Scientist: How can a small helical binder cover exposed hydrophobic side chains while satisfying the charges and backbone groups around them? That is the problem on this phage tail protein from Campylobacterota.

Target sequence: MNYAALLRGKDVFVEGIGFIGKVGDIELPKISFKQADVNNMKIDTGVLEPMEAKLTLNELNDILWTAVSKRLKDMPTFVVKASAVSDGVETSIYVEMSGWVSESENPVKNVGDAIEVTLNINVQTYRLEIDGKEKYGIDIPNYICKIDGVDTYETLRKHIM

Starting minibinder: MSKKYKNVSEEELDELLNKLEDLYKEYKPLFSLGEEGDEAFDEFFEKSDKILEKFFKFIEKRQ

Structure prediction before any mutation:
């Protein structure tokens, strides 16, 4: 399911920065594994491809955003609460993402004094909960990759750490 | 910076952001407690919205 296309009622807090806002659009990281070519065969290496997310913040006060943007120098953590509806069924979505942020240098002014900013995040940690149950628990620096509660990096972590 | 709020200092904005961060620290341990975590999350955002509303109403009165 593409949860980003179904999200409604989204609030965000940026830990380490102290920012609270509304999410207009969100593209959650896609989870995929690096493939290698060996003798005309694609081999799943079991290693995560880079995770990227995109977060559009709207209804921002531009003076508050000016103060917030000065604090984006380190890996902030984005905490998002939202809901998704599919075939009339509503689900609760909770997201924690941290990573390196690159932002649009040209914020778009839309309605009144409100601004809209799009953030591109090179995601290093990613926790997704659906109705309170963990779907993804990923921490690239610590070699943790849990999918539906299964630790896919356990063997890798034992050989490296 | 918006001319609408030109009399707001960086220190006041930093204090606002720090206050929101302090509130977050109070609530974060609760967020992973299932249904109680959902309630804590909603309460956190409601309180944060009130802090923001109070701050900007105060700033508007200075315009």
């Amino acid at each position: 399911m593409n949860y980003a296309a179904l999200l409604r009622g989204k609030d965000v807090f940026v830990e380490g920065i102290g920012f609270i806002g509304k999410v207009g659009d969100i593209e959650l990281p896609k989870i995929s594994f690096k493939q290698a070519d060996v003798n005309n065969m694609k081999i799943d290496t079991g290693v995560l491809e880079p995770m990227e997310a995109k977060l559009t913040l709207n209804e921002l006060n531009d003076i508050l955003w000016t103060a917030v943007s000065k604090r984006l120098k380190d890996m902030p953590t984005f905490v998002v609460k939202a809901s998704a509806v599919s075939d009339g069924v509503e689900t609760s979505i909770y997201v924690e993402m941290s990573g390196w942020v690159s932002e649009s240098e040209n914020p778009v002014k839309n309605v009144g004094d409100a601004i809209e900013v799009t953030l591109n995040i090179n995601v290093q940690t990613y926790r997704l909960e659906i109705d309170g149950k963990e779907k993804y628990g990923i921490d690239i620096p610590n070699y943790i990759c849990k999918i539906d509660g299964v630790d896919t990096y356990e063997t890798l972590r034992k050989h490296i750490m | 910076m918006s001319k609408k709020y030109k009399n707001v200092s960086e220190e006041e904005l930093d204090e606002l952001l720090n206050k929101l961060e302090d509130l977050y620290k109070e609530y974060k341990p609760l967020f992973s407690l299932g249904e109680e975590g959902d309630e804590a999350f909603d309460e956190f955002f409601e309180k944060s919205d009130k802090i923001l509303e109070k701050f900007f109403k105060f700033i508007e009165k200075r315009q």

Colleague: The binder's first helix runs from the target's helical patch at L64, A67 and V68 toward E15, and its second lies across the strands bearing F13 and K81. All structures and outcomes here are computed, with no experimental test. Each trial is compared with the parent, the best design so far.

Scientist: What happens with K to G at position 4, L to M at position 17 and D to E at position 42?

Colleague: Together they are predicted to weaken binding, and no reliable placement emerges. L17 covers the target's helical patch in the parent, while K4 and D42 contribute little contact, but the cause can't be isolated.

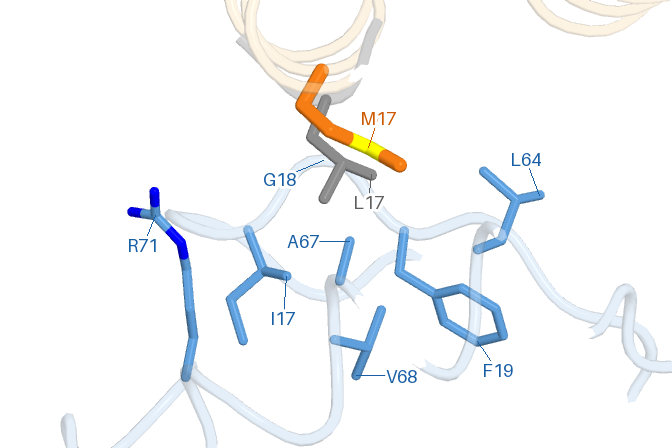
L to M at position 17 near target L64, A67 and V68, with the old side chain gray, the new orange and the target blue. Throughout, dashed lines are the polar contacts of just the one model drawn; the discussion ignores those that don't recur across predictions.

Scientist: And F to W at position 41?

Colleague: This is expected to be a stronger binder, and becomes the parent. Tryptophan keeps target V79 and K81, trading Y94 for D11 and V80, and the backbone of binder F31 gains a hydrogen bond to K81. The broader ring probably spans these strands better.

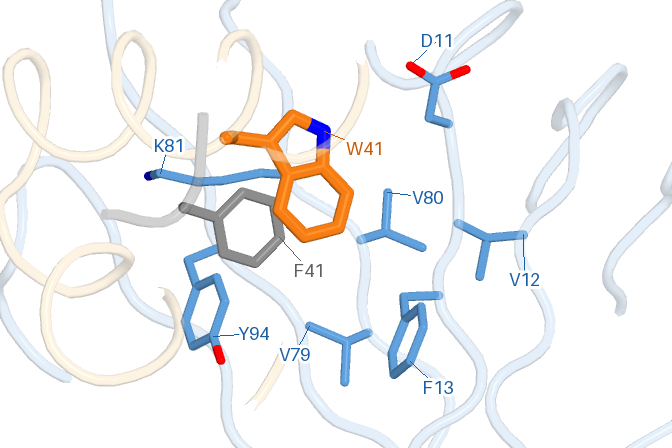
F to W at position 41, with target D11, V79, V80, K81 and Y94.

Scientist: F to L at position 31?

Colleague: That is predicted to weaken binding. F31 rests against target Y94, whereas leucine only grazes it and loses the backbone bond to K81. An aromatic ring may be needed to reach this surface.

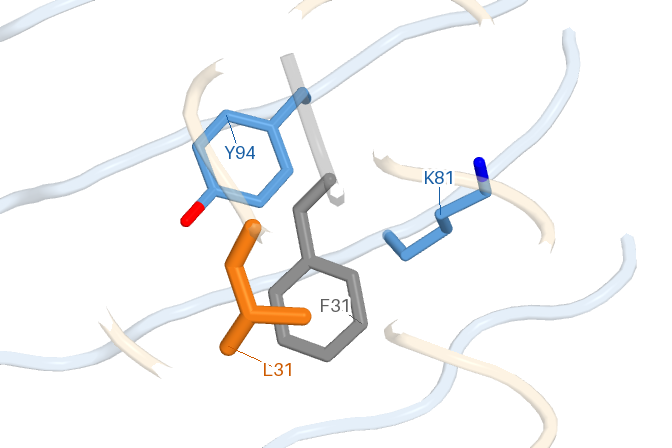
F to L at position 31, beside target K81 and Y94.

Scientist: What about S to E at position 32?

Colleague: A weaker binder is expected. Serine hydrogen-bonds to target E129, while glutamate brings a negative charge near target E96. Repulsion may be what dislodges neighbouring binder F31 from K81 and Y94.

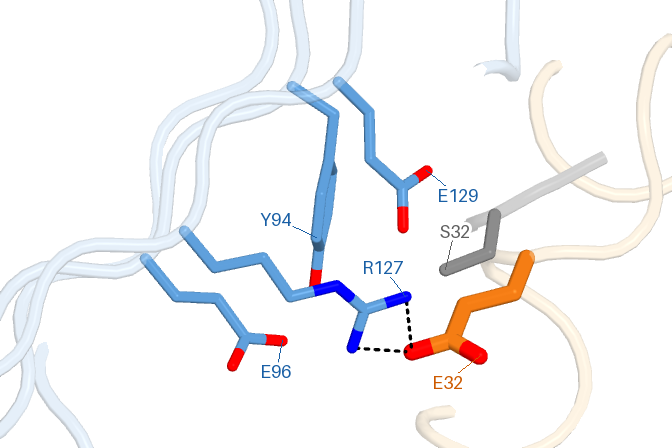
S to E at position 32, near target E96 and E129.

Scientist: D to Y at position 38?

Colleague: The mutation is predicted to weaken binding. Tyrosine touches more of the target and bonds to the backbone of A82, S83 and I93, but gives up aspartate's salt bridge with K81 and hydrogen bond to S92. Those apparently matter more.

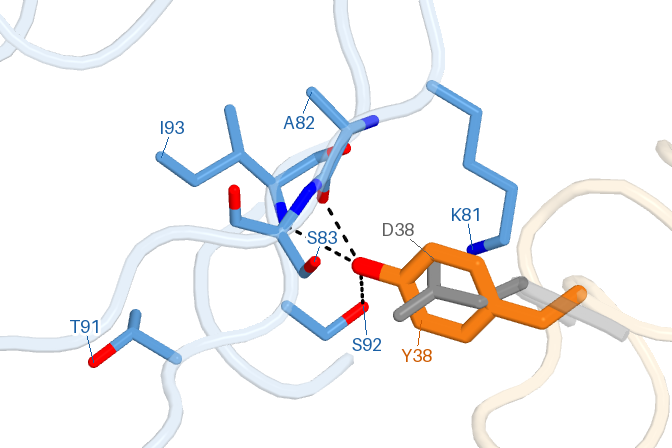
D to Y at position 38, among target K81, A82, S83, S92 and I93.

Scientist: Take S to T at position 2, L to G at position 16 and F to N at position 31.

Colleague: A much weaker binder is expected, with no dependable docking. The ring against target Y94 is gone, and glycine may destabilize the binder's first helix, though their shares are unknown.

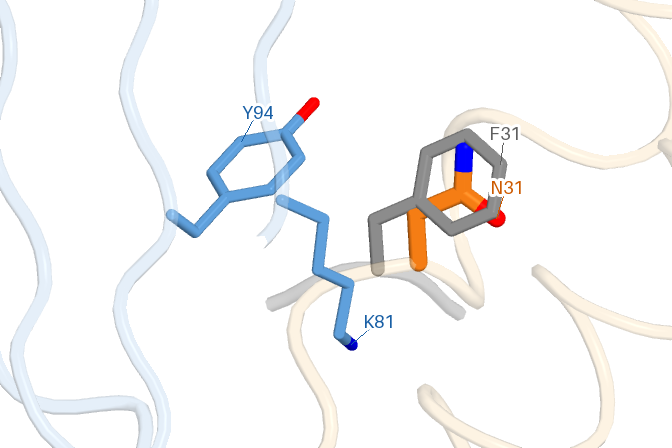
F to N at position 31, with target K81 and Y94.

Scientist: F to W at position 44?

Colleague: This is predicted to weaken binding greatly. F44 lies against target F13, but with tryptophan the complex has no trustworthy arrangement. Perhaps the larger ring lacks room here.

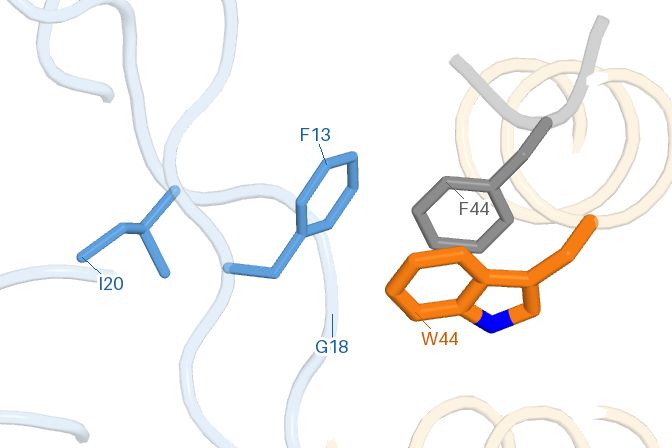
F to W at position 44, near target F13, G18 and I20.

Scientist: How about E to Q at position 21, F to Y at position 31 and F to L at position 45?

Colleague: The result is expected to be a far weaker binder. Y31 preserves the parent's contacts, but Q21 loses the bond to target G18's backbone, and L45 keeps D11 while losing V12, F13 and I20. Either loss could contribute.

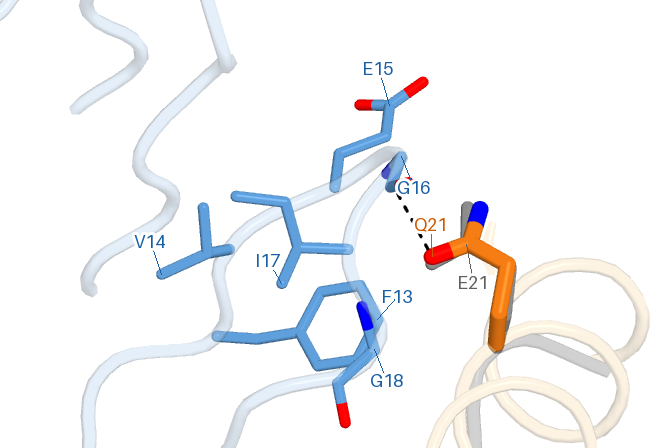
E to Q at position 21, by target G16 and G18.

Scientist: G to Q at position 37?

Colleague: It is predicted to weaken binding. Glutamine only brushes target K81, Y94 and E129, while binder F31 loses its hold and binder K28 its salt bridge to E96. A side chain here may crowd its neighbours.

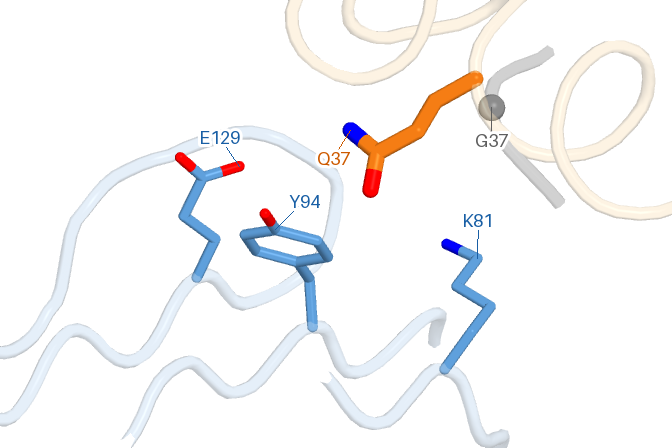
G to Q at position 37, near target K81, Y94 and E129.

Scientist: L to F at position 17?

Colleague: A stronger binder is expected, and it becomes the parent. Leucine at this stage contacts target G18 and V68; phenylalanine adds L64, A67 and R71. It seems to fill the patch better, although binder L13 loses its close fit with I63 and A67.

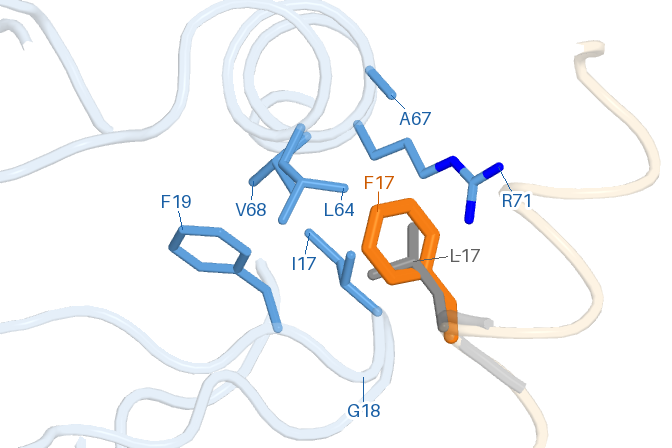
L to F at position 17, with target G18, L64, A67, V68 and R71.

Scientist: What of L to K at position 16, E to D at position 21 and D to R at position 38?

Colleague: These are predicted to weaken binding sharply, leaving the placement uncertain. Shorter D21 may not reach the backbone of target G16 and G18, and R38 would put a positive charge by target K81. Both explanations are tentative.

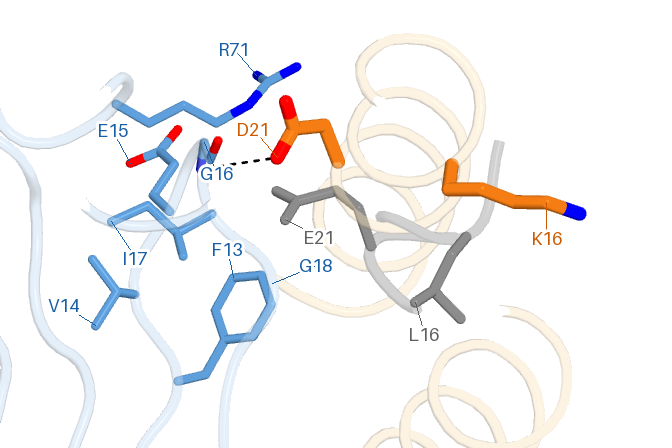
E to D at position 21 and L to K at position 16, with target G16, G18 and R71.

Scientist: L to Y at position 13, F to V at position 17 and W to Y at position 41?

Colleague: That combination is expected to be a much weaker binder, and the binder shifts. Y13 gains contact with target L64 and A67, but V17 leaves the helical patch and Y41 loses V79. Shrinking both anchors plausibly explains the movement.

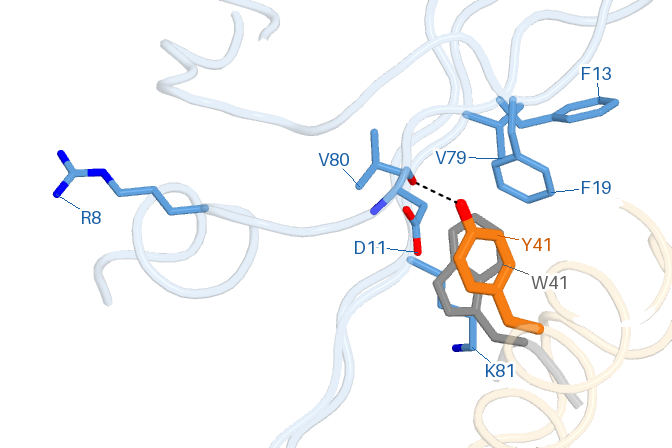
W to Y at position 41, with target D11, V79, V80 and K81.

Scientist: L to F at position 13, L to Q at position 20 and E to K at position 35?

Colleague: The set is predicted to strengthen binding and is carried forward. Binder F13 settles against target I63, L64 and A67, which leucine only skims. K35 removes a like-charge pairing with target E90 and bonds to its backbone. Q20 keeps target G18 but loses I20. Better filling and charge matching may both help, but no mutation earns individual credit.

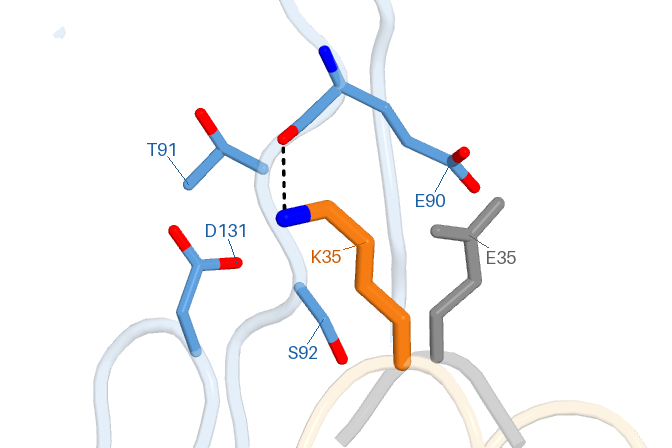
E to K at position 35, beside target E90.

Scientist: E to Q at position 21, D to Y at position 49 and I to E at position 51?

Colleague: This is expected to be a weaker binder. Q21 bonds to the backbone of target V14, G16 and I17, but again loses G18. Y49 gains target F19, and position 51 stays out of steady contact. The contacts don't clearly explain the decline.

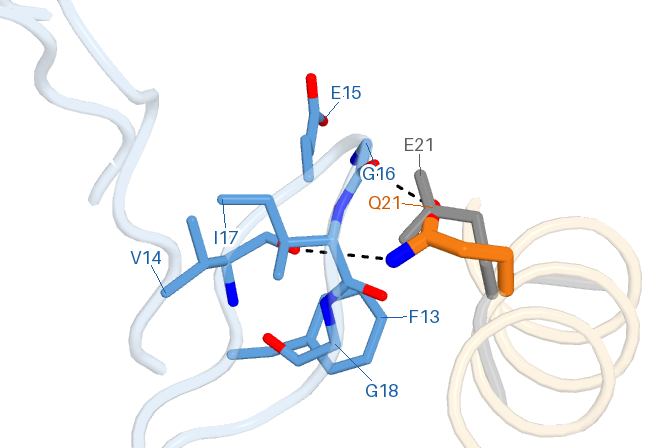
E to Q at position 21, with target V14, G16, I17 and G18.

Scientist: S to K at position 2, E to L at position 21 and K to E at position 35?

Colleague: Together they are predicted to weaken binding greatly. Leucine's side chain cannot hydrogen-bond to the target's G16 and G18 backbone, and E35 restores the likely repulsion with target E90. K2 makes no lasting contact.

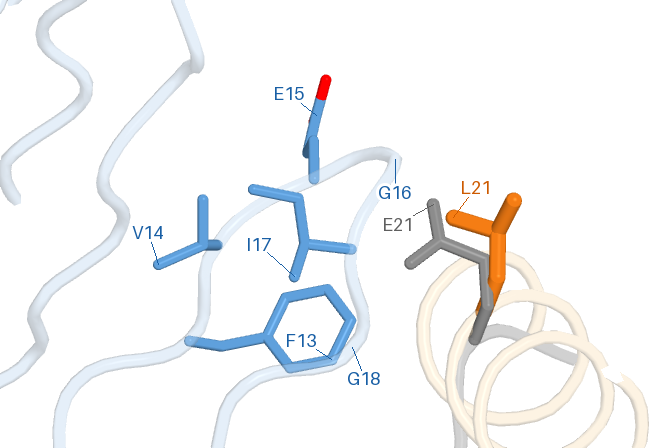
E to L at position 21, near target F13, G16 and G18.

Scientist: Y to L at position 24, D to A at position 38 and F to D at position 45?

Colleague: A far weaker binder is expected. L24 loses target F13 and the hydrogen bond to E15, and A38 loses the K81 salt bridge and S92 bond. D45 replaces a ring against target D11 and I20 with a charge like D11's own. Any of these could hurt.

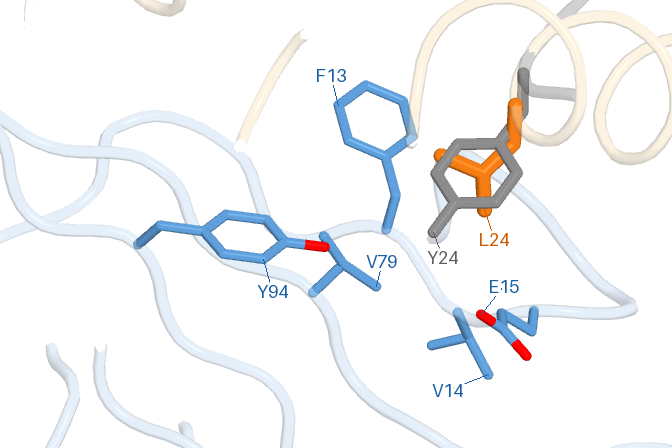
Y to L at position 24, with target F13 and E15.

Scientist: Which design comes out best overall?

Colleague: The one carrying F13, F17, Q20, K35 and W41. It is expected to be a much stronger binder than the start, with a confidently modelled interface.

Final sequence: MSKKYKNVSEEEFDELFNKQEDLYKEYKPLFSLGKEGDEAWDEFFEKSDKILEKFFKFIEKRQ

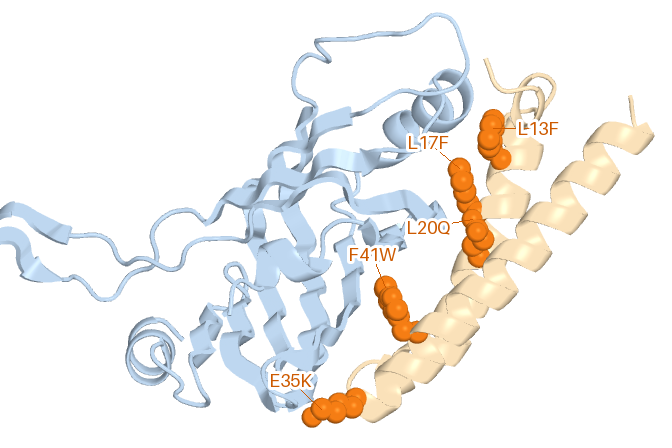
The final complex, with the target pale blue, the binder pale orange and side chains that differ from the start as orange spheres.

Scientist: So what does this target want from a binder?

Colleague: The predictions favor aromatics sized to each site: binder F17 on the helical patch, W41 over target V79 to K81, F31 against Y94 and F44 against target F13. Binder F13, Y24 and F45 also look useful, though they change only alongside other mutations.

Around those rings, the predictions favor binder D38 paired with target K81, S32 bonded to E129 and glycine at position 37. With less direct support, they favor binder E21 at the target's G16 and G18 backbone and K35 by E90. Avoid acids facing target E96, E90 or D11, shrinking the aromatic anchors, and adding bulk at binder positions 37, 38 or 44.